# Fitting a minibinder to an ascorbate-specific EIIA protein

A histidine sits in a loop of the ascorbate-specific PTS system EIIA component from Dictyoglomus, with aromatic side chains for neighbours. The surface around it was the target for a 65-residue minibinder. All structures and binding outcomes here were predicted by computer, and none was measured experimentally.

Target sequence: MRLLDLLTLERIRVNVKAKDWKDAIRNVGELMVKTQCVEERYIDAMIKVAESLGPYIVIVPGVAFPHARPEDGVISPCFALITLEEPINFGNPQNDPVKLVIGFAAIDNEQHLEALKELSEILSNDDLVKKIIQAKEEREIFEIIKQFNGVN

Starting binder: MKLTKEQEEKLEKFRKKAVKEYEKYLKELENLSSESDKKKRKKMIATFKAIINVYGIKELVKEEQ

Predicted structure:
Amino acid sequence: MRLLDLLTLERIRVNVKAKDWKDAIRNVGELMVKTQCVEERYIDAMIKVAESLGPYIVIVPGVAFPHARPEDGVISPCFALITLEEPINFGNPQNDPVKLVIGFAAIDNEQHLEALKELSEILSNDDLVKKIIQAKEEREIFEIIKQFNGVN
Amino acid sequence: MKLTKEQEEKLEKFRKKAVKEYEKYLKELENLSSESDKKKRKKMIATFKAIINVYGIKELVKEEQ
Repeated sequence: MRLLDLLTLERIRVNVKAKDWKDAIRNVGELMVKTQCVEERYIDAMIKVAESLGPYIVIVPGVAFPHARPEDGVISPCFALITLEEPINFGNPQNDPVKLVIGFAAIDNEQHLEALKELSEILSNDDLVKKIIQAKEEREIFEIIKQFNGVN
Repeated sequence: MKLTKEQEEKLEKFRKKAVKEYEKYLKELENLSSESDKKKRKKMIATFKAIINVYGIKELVKEEQ
């Protein structure tokens, strides 16, 4: 499965207002619930995992990666992506503040490896991350990811 | 429902294997790449490791021995 098989325009929101890191996770999780990828309880599971992971949830400068286990309410695999209107600290002194939150739901580990490789390639590219964070419309982010996967 | 310890150990082995395979692939490209590509490759590996290390709630089974 490729990244574009798992991330759709309906699971992208830009300039989301969130009160804190829990609310940010709730916002990205609601996109996953609304598109029937996960049950509502998955949101609480992601928050619990984030509390357990501490600083590790912020995987690169400015980017948090909330997720939970397949048995925590995953219906089908998906990604969701939000950008935050105001940066939020998630608890990683080196990588905070966060402006980009990428939610992930998996049904098993091996089917998603290709999508995770593609995600890592995007997130390791500072210029692409900057363009994603600065996007004013959801379609801009979707087209950035589409161009990346379409060339590969 | 929670993963058993055995299931979480299998996930950790998978994650380590996936990172190793990705590192191997990028190292094979090293001889075909410029110096700036080498730095970019190191960042790609570190980013992938960060994603894989948090993927699937591995923190619950990570052993500090």

That histidine, H67, formed a hydrogen bond with the backbone of binder V54. Along the binder's second helix, T47, F48 and I51 met the target helix bearing L116 and S120, while the first helix added contacts through F14, A18 and Y22. Each step below edited the best design so far, called the reference, and was judged against it.

## Step 1: E8N and A50L

With E8N and A50L, predicted binding was reduced. Binder E8, in the first helix, had no lasting target contact, while A50, in the second, rested against target I59. The variant could not be placed reliably on the target. Leucine may have crowded a spot suited to alanine, though neither edit was tested alone.

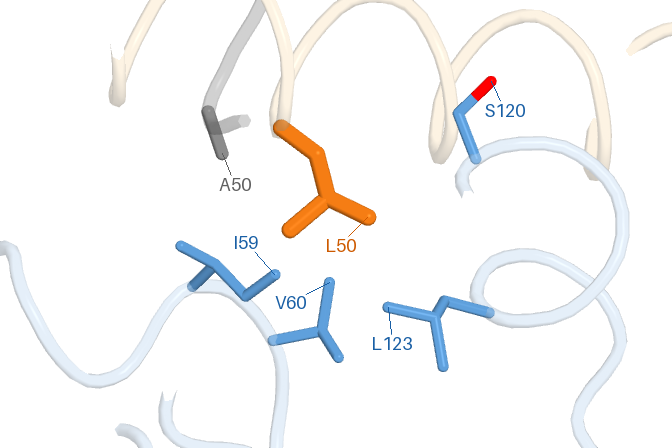
A50L laid onto the earlier pose near target I59 and V60, with the old side chain gray, the new one orange and target residues blue. The close-ups each come from a single predicted structure, whose polar contacts are dashed; some don't hold up in repeat predictions, and the text doesn't count them.

## Step 2: T47Y, I51W and Y55I

Combining T47Y, I51W and Y55I gave a poorer predicted binder. T47 had touched target V60 and L123, I51 had nestled against I59, F65 and L119, and the binder's loop residue Y55 had reached F104. No dependable complex emerged, perhaps because bulky rings at 47 and 51 overfilled the contact face.

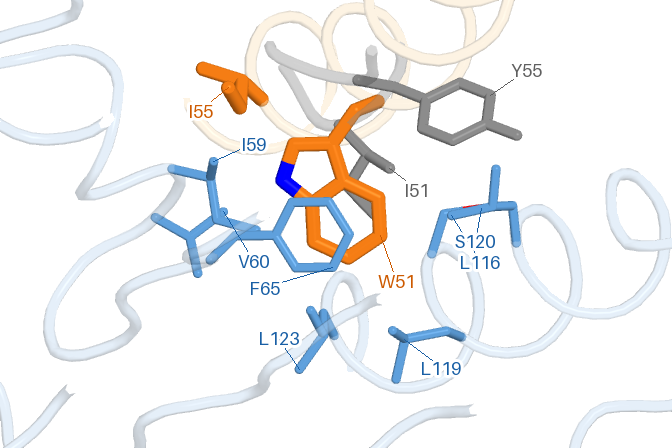
I51W and Y55I with target I59, F65, L116 and L119.

## Step 3: F14M, A50I and I57A

F14M, A50I and I57A together were expected to reduce affinity. Binder F14 had leaned on target N109, E110 and L113, while I57, in a binder loop, had no regular partner. Enlarging A50 beside target I59 was again a possible cause, but the variant's position was too uncertain to tell.

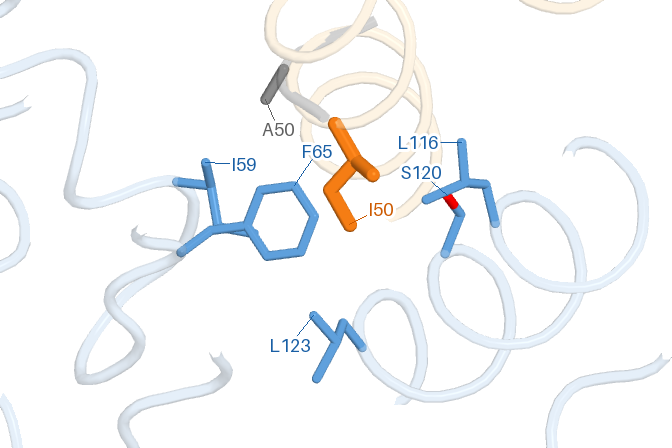
A50I beside target I59, F65 and L123.

## Step 4: A50K and V54F

Predicted binding fell with A50K and V54F, both in the second helix. Valine had fitted against target Y56, F65 and H67, and alanine against I59. The variant had no trustworthy placement. A large ring among those aromatics, or a charge beside the nonpolar I59, could have spoiled the fit.

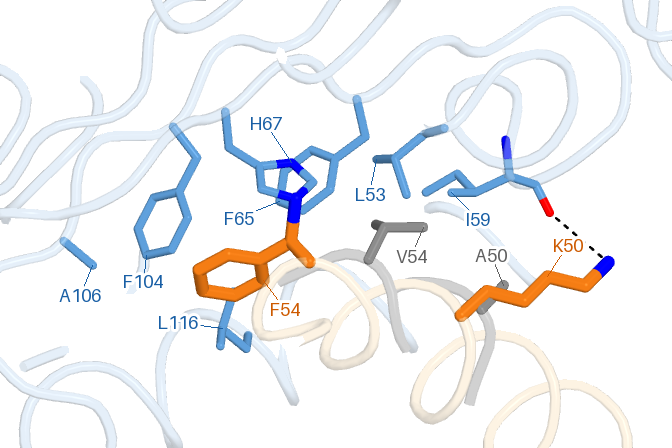
V54F and A50K among target L53, I59, F65 and H67.

## Step 5: K2Q and Y22H

K2Q and Y22H left predicted binding essentially unchanged. Near the binder's N terminus, glutamine gave up a faint contact with target R69. H22 kept tyrosine's contact with target K117 and hydrogen-bonded to the L113 backbone. Elsewhere, binder K17 gained a salt bridge to target E110, while F14 and F48 lost some packing. Gains and losses may have cancelled, and the starting design remained the reference.

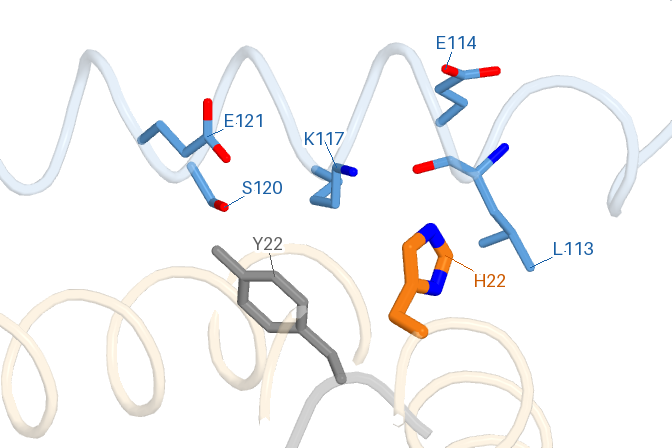
Y22H near target L113, K117 and E121.

## Step 6: E8D, F48A, I51L and L60Y

The variant carrying E8D, F48A, I51L and L60Y was a poorer predicted binder. E8 and the loop residue L60 had contributed little or no contact, whereas F48 had spread across target L113, L116, K117 and S120. Removing that ring is a plausible cause, though reshaping I51 could also have mattered. The new contacts could not be established.

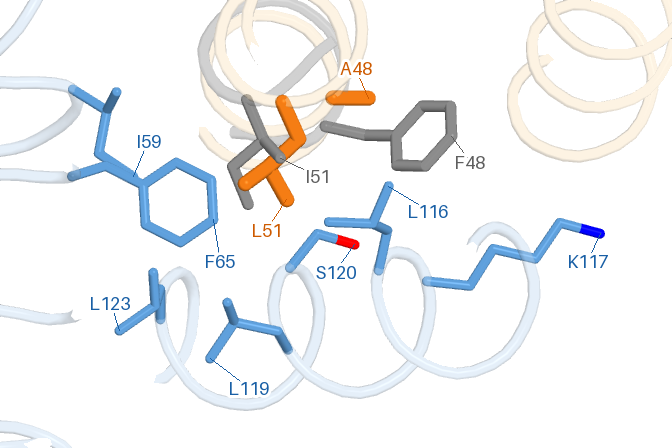
I51L and F48A facing target F65, L116, K117 and S120.

## Step 7: F14T, I51R and E59H

F14T, I51R and E59H reduced predicted binding. No reliable arrangement was found, but binder I51 had occupied a greasy patch formed by target I59, F65, L116 and L119, where burying arginine's charge would probably be costly. The binder also lost its F14 ring, while the loop residue E59 had no persistent contact to lose.

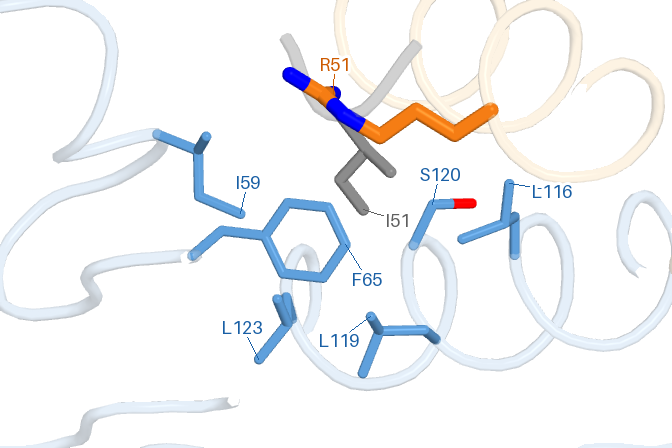
I51R laid onto the earlier pose, with target I59, F65, L116 and L119.

## Step 8: Y22F and M44K

Y22F and M44K improved predicted binding. In the first helix, F22 stayed against target K117 and also reached E121. In the second, lysine replaced methionine's packing against E121 and S124 with a salt bridge to E121. Pairing a positive charge with that glutamate probably helped, although the edits were not separated. Both were carried into the new reference.

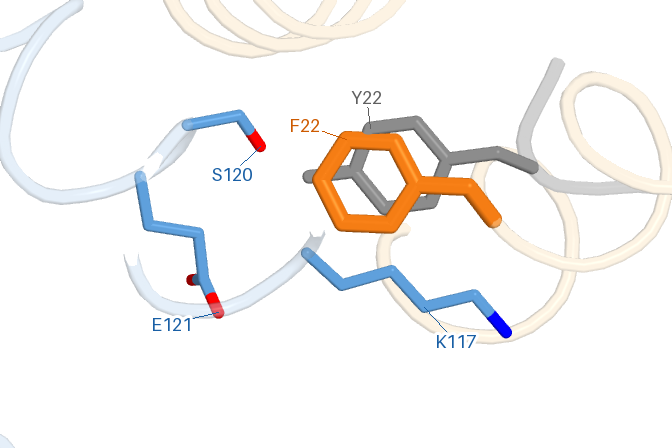
Y22F alongside target K117, S120 and E121.

## Step 9: A18I, L26Y, V54R and Y55D

A18I, L26Y, V54R and Y55D made a far poorer predicted binder. The first-helix residues A18 and L26 had only grazed the target. V54 and Y55, however, had covered target Y56, F65, F104 and L116, a largely nonpolar surface that charged replacements would probably suit badly. The variant's placement remained unresolved.

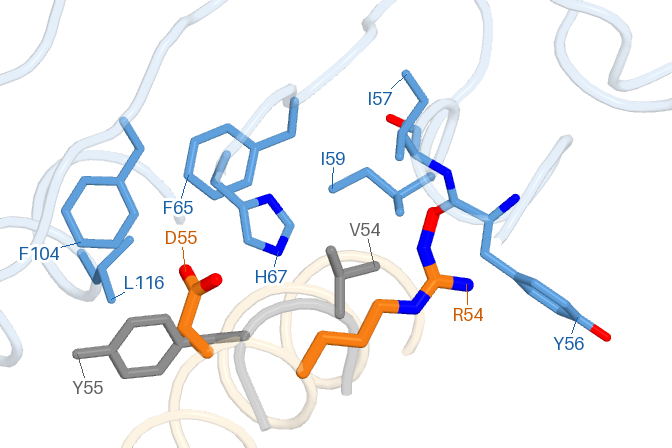
Y55D and V54R with target Y56, F65, H67 and F104.

## Step 10: A18Q and F48I

The pair A18Q and F48I was expected to reduce affinity sharply. Binder A18 had brushed target L113, and F48 had lain against L116, K117 and S120. Isoleucine is hydrophobic too, but may lack the ring's reach and flat face. With no credible complex to inspect, glutamine could not be ruled out as the cause.

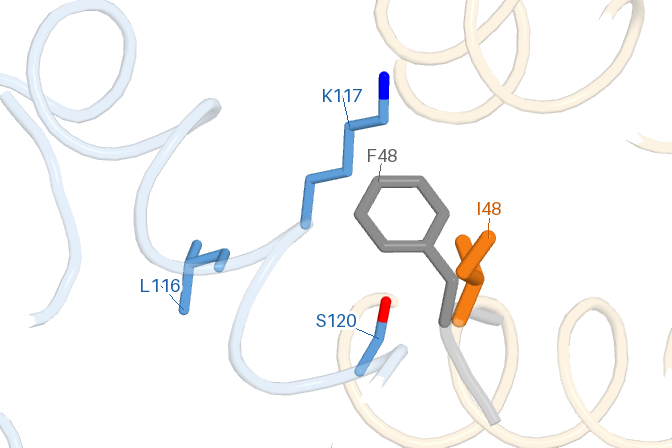
F48I opposite target L116, K117 and S120.

## Step 11: T47V, Y55L, K58E and E59T

With T47V, Y55L, K58E and E59T, predicted binding was greatly improved. V47 kept threonine's partners, including target V60 and L123, while offering a methyl group in place of a hydroxyl. L55 gave up tyrosine's hydrogen bonds to the target backbone at D108 and N109, settling against F65, H67 and F104.

Further along the binder's loop, position 58 moved from target H67 to R69, whose charge complements glutamate. T59 lost a hydrogen bond to target N109 and made only glancing contacts. Better nonpolar fit and charge matching may have outweighed the lost bonds, but no single edit can take the credit. All four entered the reference.

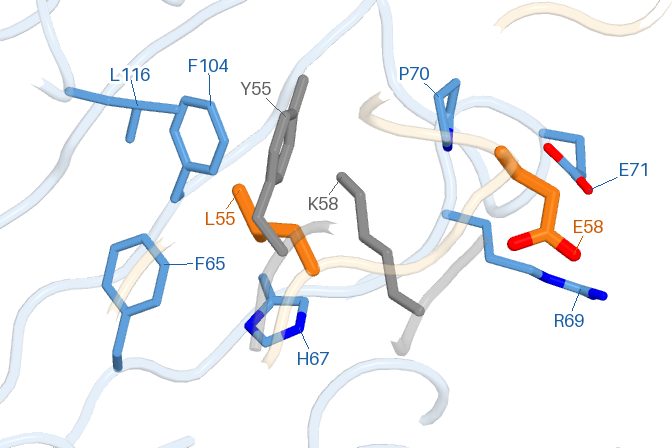
Y55L and K58E near target F65, H67, R69 and F104.

## Step 12: S36E, V61L and K62R

Predicted binding dropped steeply after S36E, V61L and K62R. Position 36, in the second helix, still had no steady partner. The binder's loop residues 61 and 62 had skimmed target N109 and D108, and both now turned toward R69. Binder K43 lost a hydrogen bond to the target's S124 backbone, and V54 lost touch with target L53, suggesting a wider disturbance.

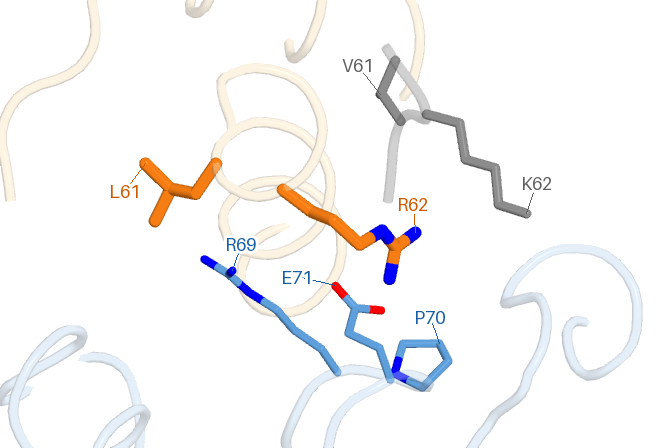
K62R and V61L near target R69, P70 and E71, with the old binder laid onto the new pose.

## Step 13: Y25H, A50R and V61M

Y25H, A50R and V61M produced a much poorer predicted binder. R50 stayed against target I59 and added a hydrogen bond to its backbone. Position 25, in the first helix, and position 61 lost only marginal contacts. These changes do not explain so large a decline.

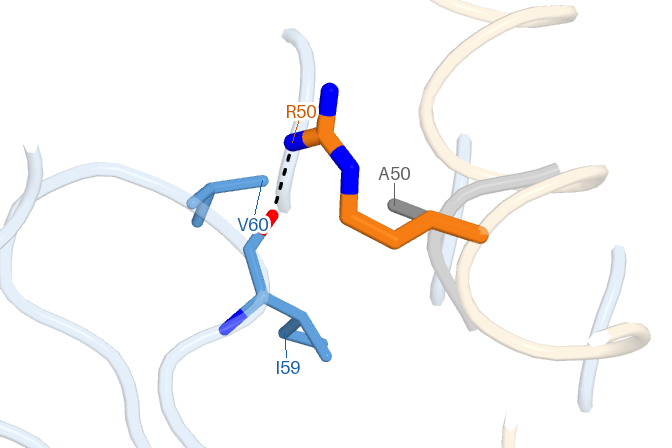
A50R next to target I59 and V60.

## Step 14: V47T, F48D, E58H and T59W

Together, V47T, F48D, E58H and T59W were expected to reduce affinity greatly. They restored a hydroxyl near target V60, replaced the ring against L116 with a short acid, removed the negative charge near R69 and enlarged a lightly engaged loop residue. Any of these could have hurt, and the variant had no convincing position on the target.

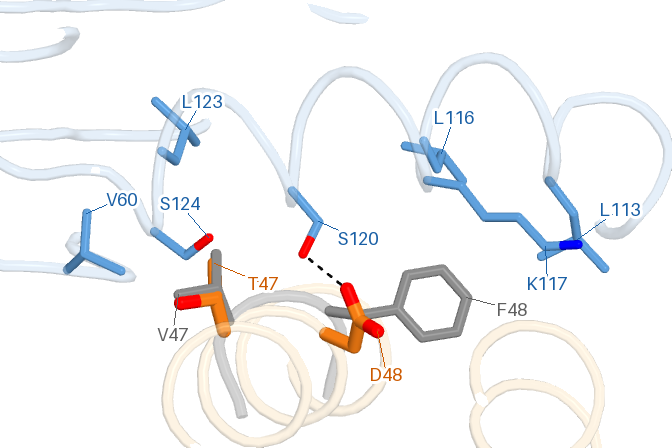
V47T and F48D with target V60, L116, S120 and L123.

## Step 15: Y25E, L29R and V61L

Y25E, L29R and V61L were expected to enhance affinity. In the first helix, Y25 had scarcely reached target E121, and L29 had no consistent partner. Now E25 formed a salt bridge with target K117, while R29 formed one with E121 and hydrogen-bonded to N152. Binder L61 made no stable contact, so the charge pairs seem the likelier explanation. This variant became the reference.

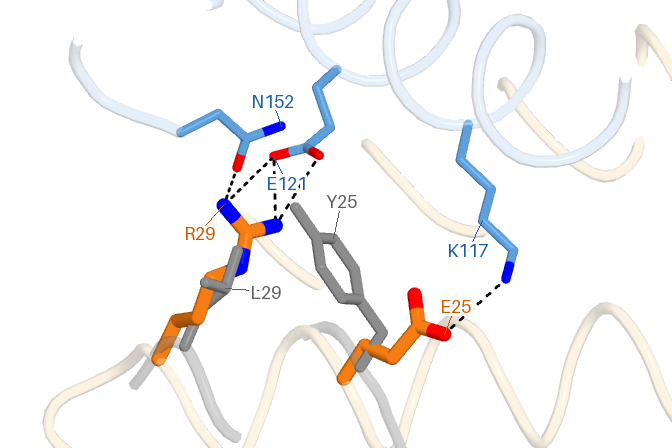
Y25E and L29R with target K117, E121 and N152.

## Step 16: F22Y and K44M

F22Y and K44M, which reversed step 8, reduced predicted binding. Y22 retained its packing and added a hydrogen bond to target E121, but M44 lost the salt bridge to E121 and the contact with S124. Binder F48 also slipped away from target L113. The added hydrogen bond apparently could not offset these losses.

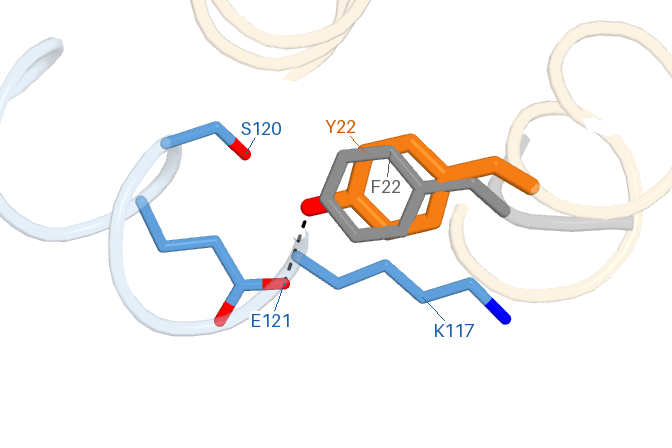
F22Y beside target K117, S120 and E121.

## Step 17: V54A and T59E

Introducing V54A and T59E gave a poorer predicted binder. Alanine kept the backbone hydrogen bond to target H67 but lost valine's packing against L53, Y56, F65 and H67. Binder E59 only brushed target N109. The lost packing probably mattered most, even though binder I57 picked up contacts with L53 and Y56.

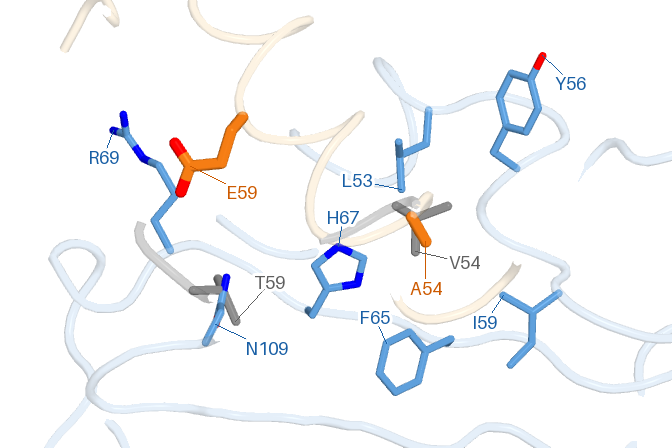
V54A and T59E among target Y56, F65, H67 and N109.

## The final design

The best design was the reference from step 15, a far better predicted binder than the start, with a confidently modelled interface. It carried Y22F, Y25E, L29R, M44K, T47V, Y55L, K58E, E59T and V61L.

Final binder: MKLTKEQEEKLEKFRKKAVKEFEKELKERENLSSESDKKKRKKKIAVFKAIINVLGIETLLKEEQ

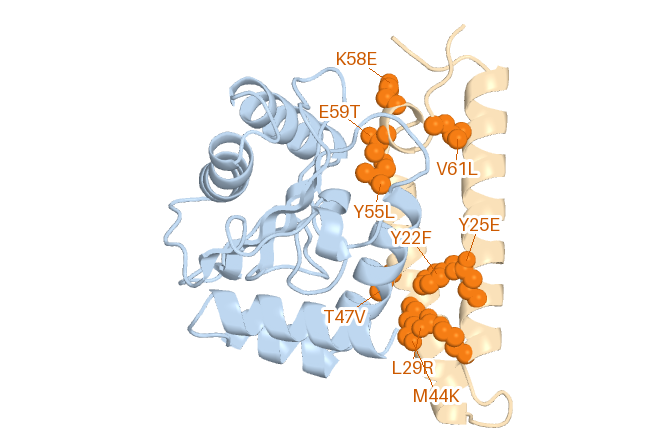
The final complex, with the target pale blue, the binder pale orange and side chains that differ from the start as orange spheres.

## What this target wants from a binder

The predictions favor a closely fitted nonpolar core on the binder's second helix and the following loop. That means valine at 47 against target V60, phenylalanine at 48 across L116 and K117, alanine at 50 beside I59, and isoleucine at 51 against F65 and L119. Around target H67 and F65, they favor medium-sized aliphatic residues, valine at 54 and leucine at 55.

At the rim, they favor complementary charges: binder E21 and E25 for target K117, R29 and K44 for E121, K43 for D126, K62 for D108, and E58 near R69. Binder F22 adds a ring against target K117 and E121.

The changes to avoid are enlarging position 50, removing the ring at 48, shrinking 54, placing large rings at 51 or 54, and putting charge into the core. Because edits always came in groups, these are inferences from patterns. Extra hydrogen bonds were no guarantee of better predicted binding, which more often accompanied a snug nonpolar centre with matched charges around it.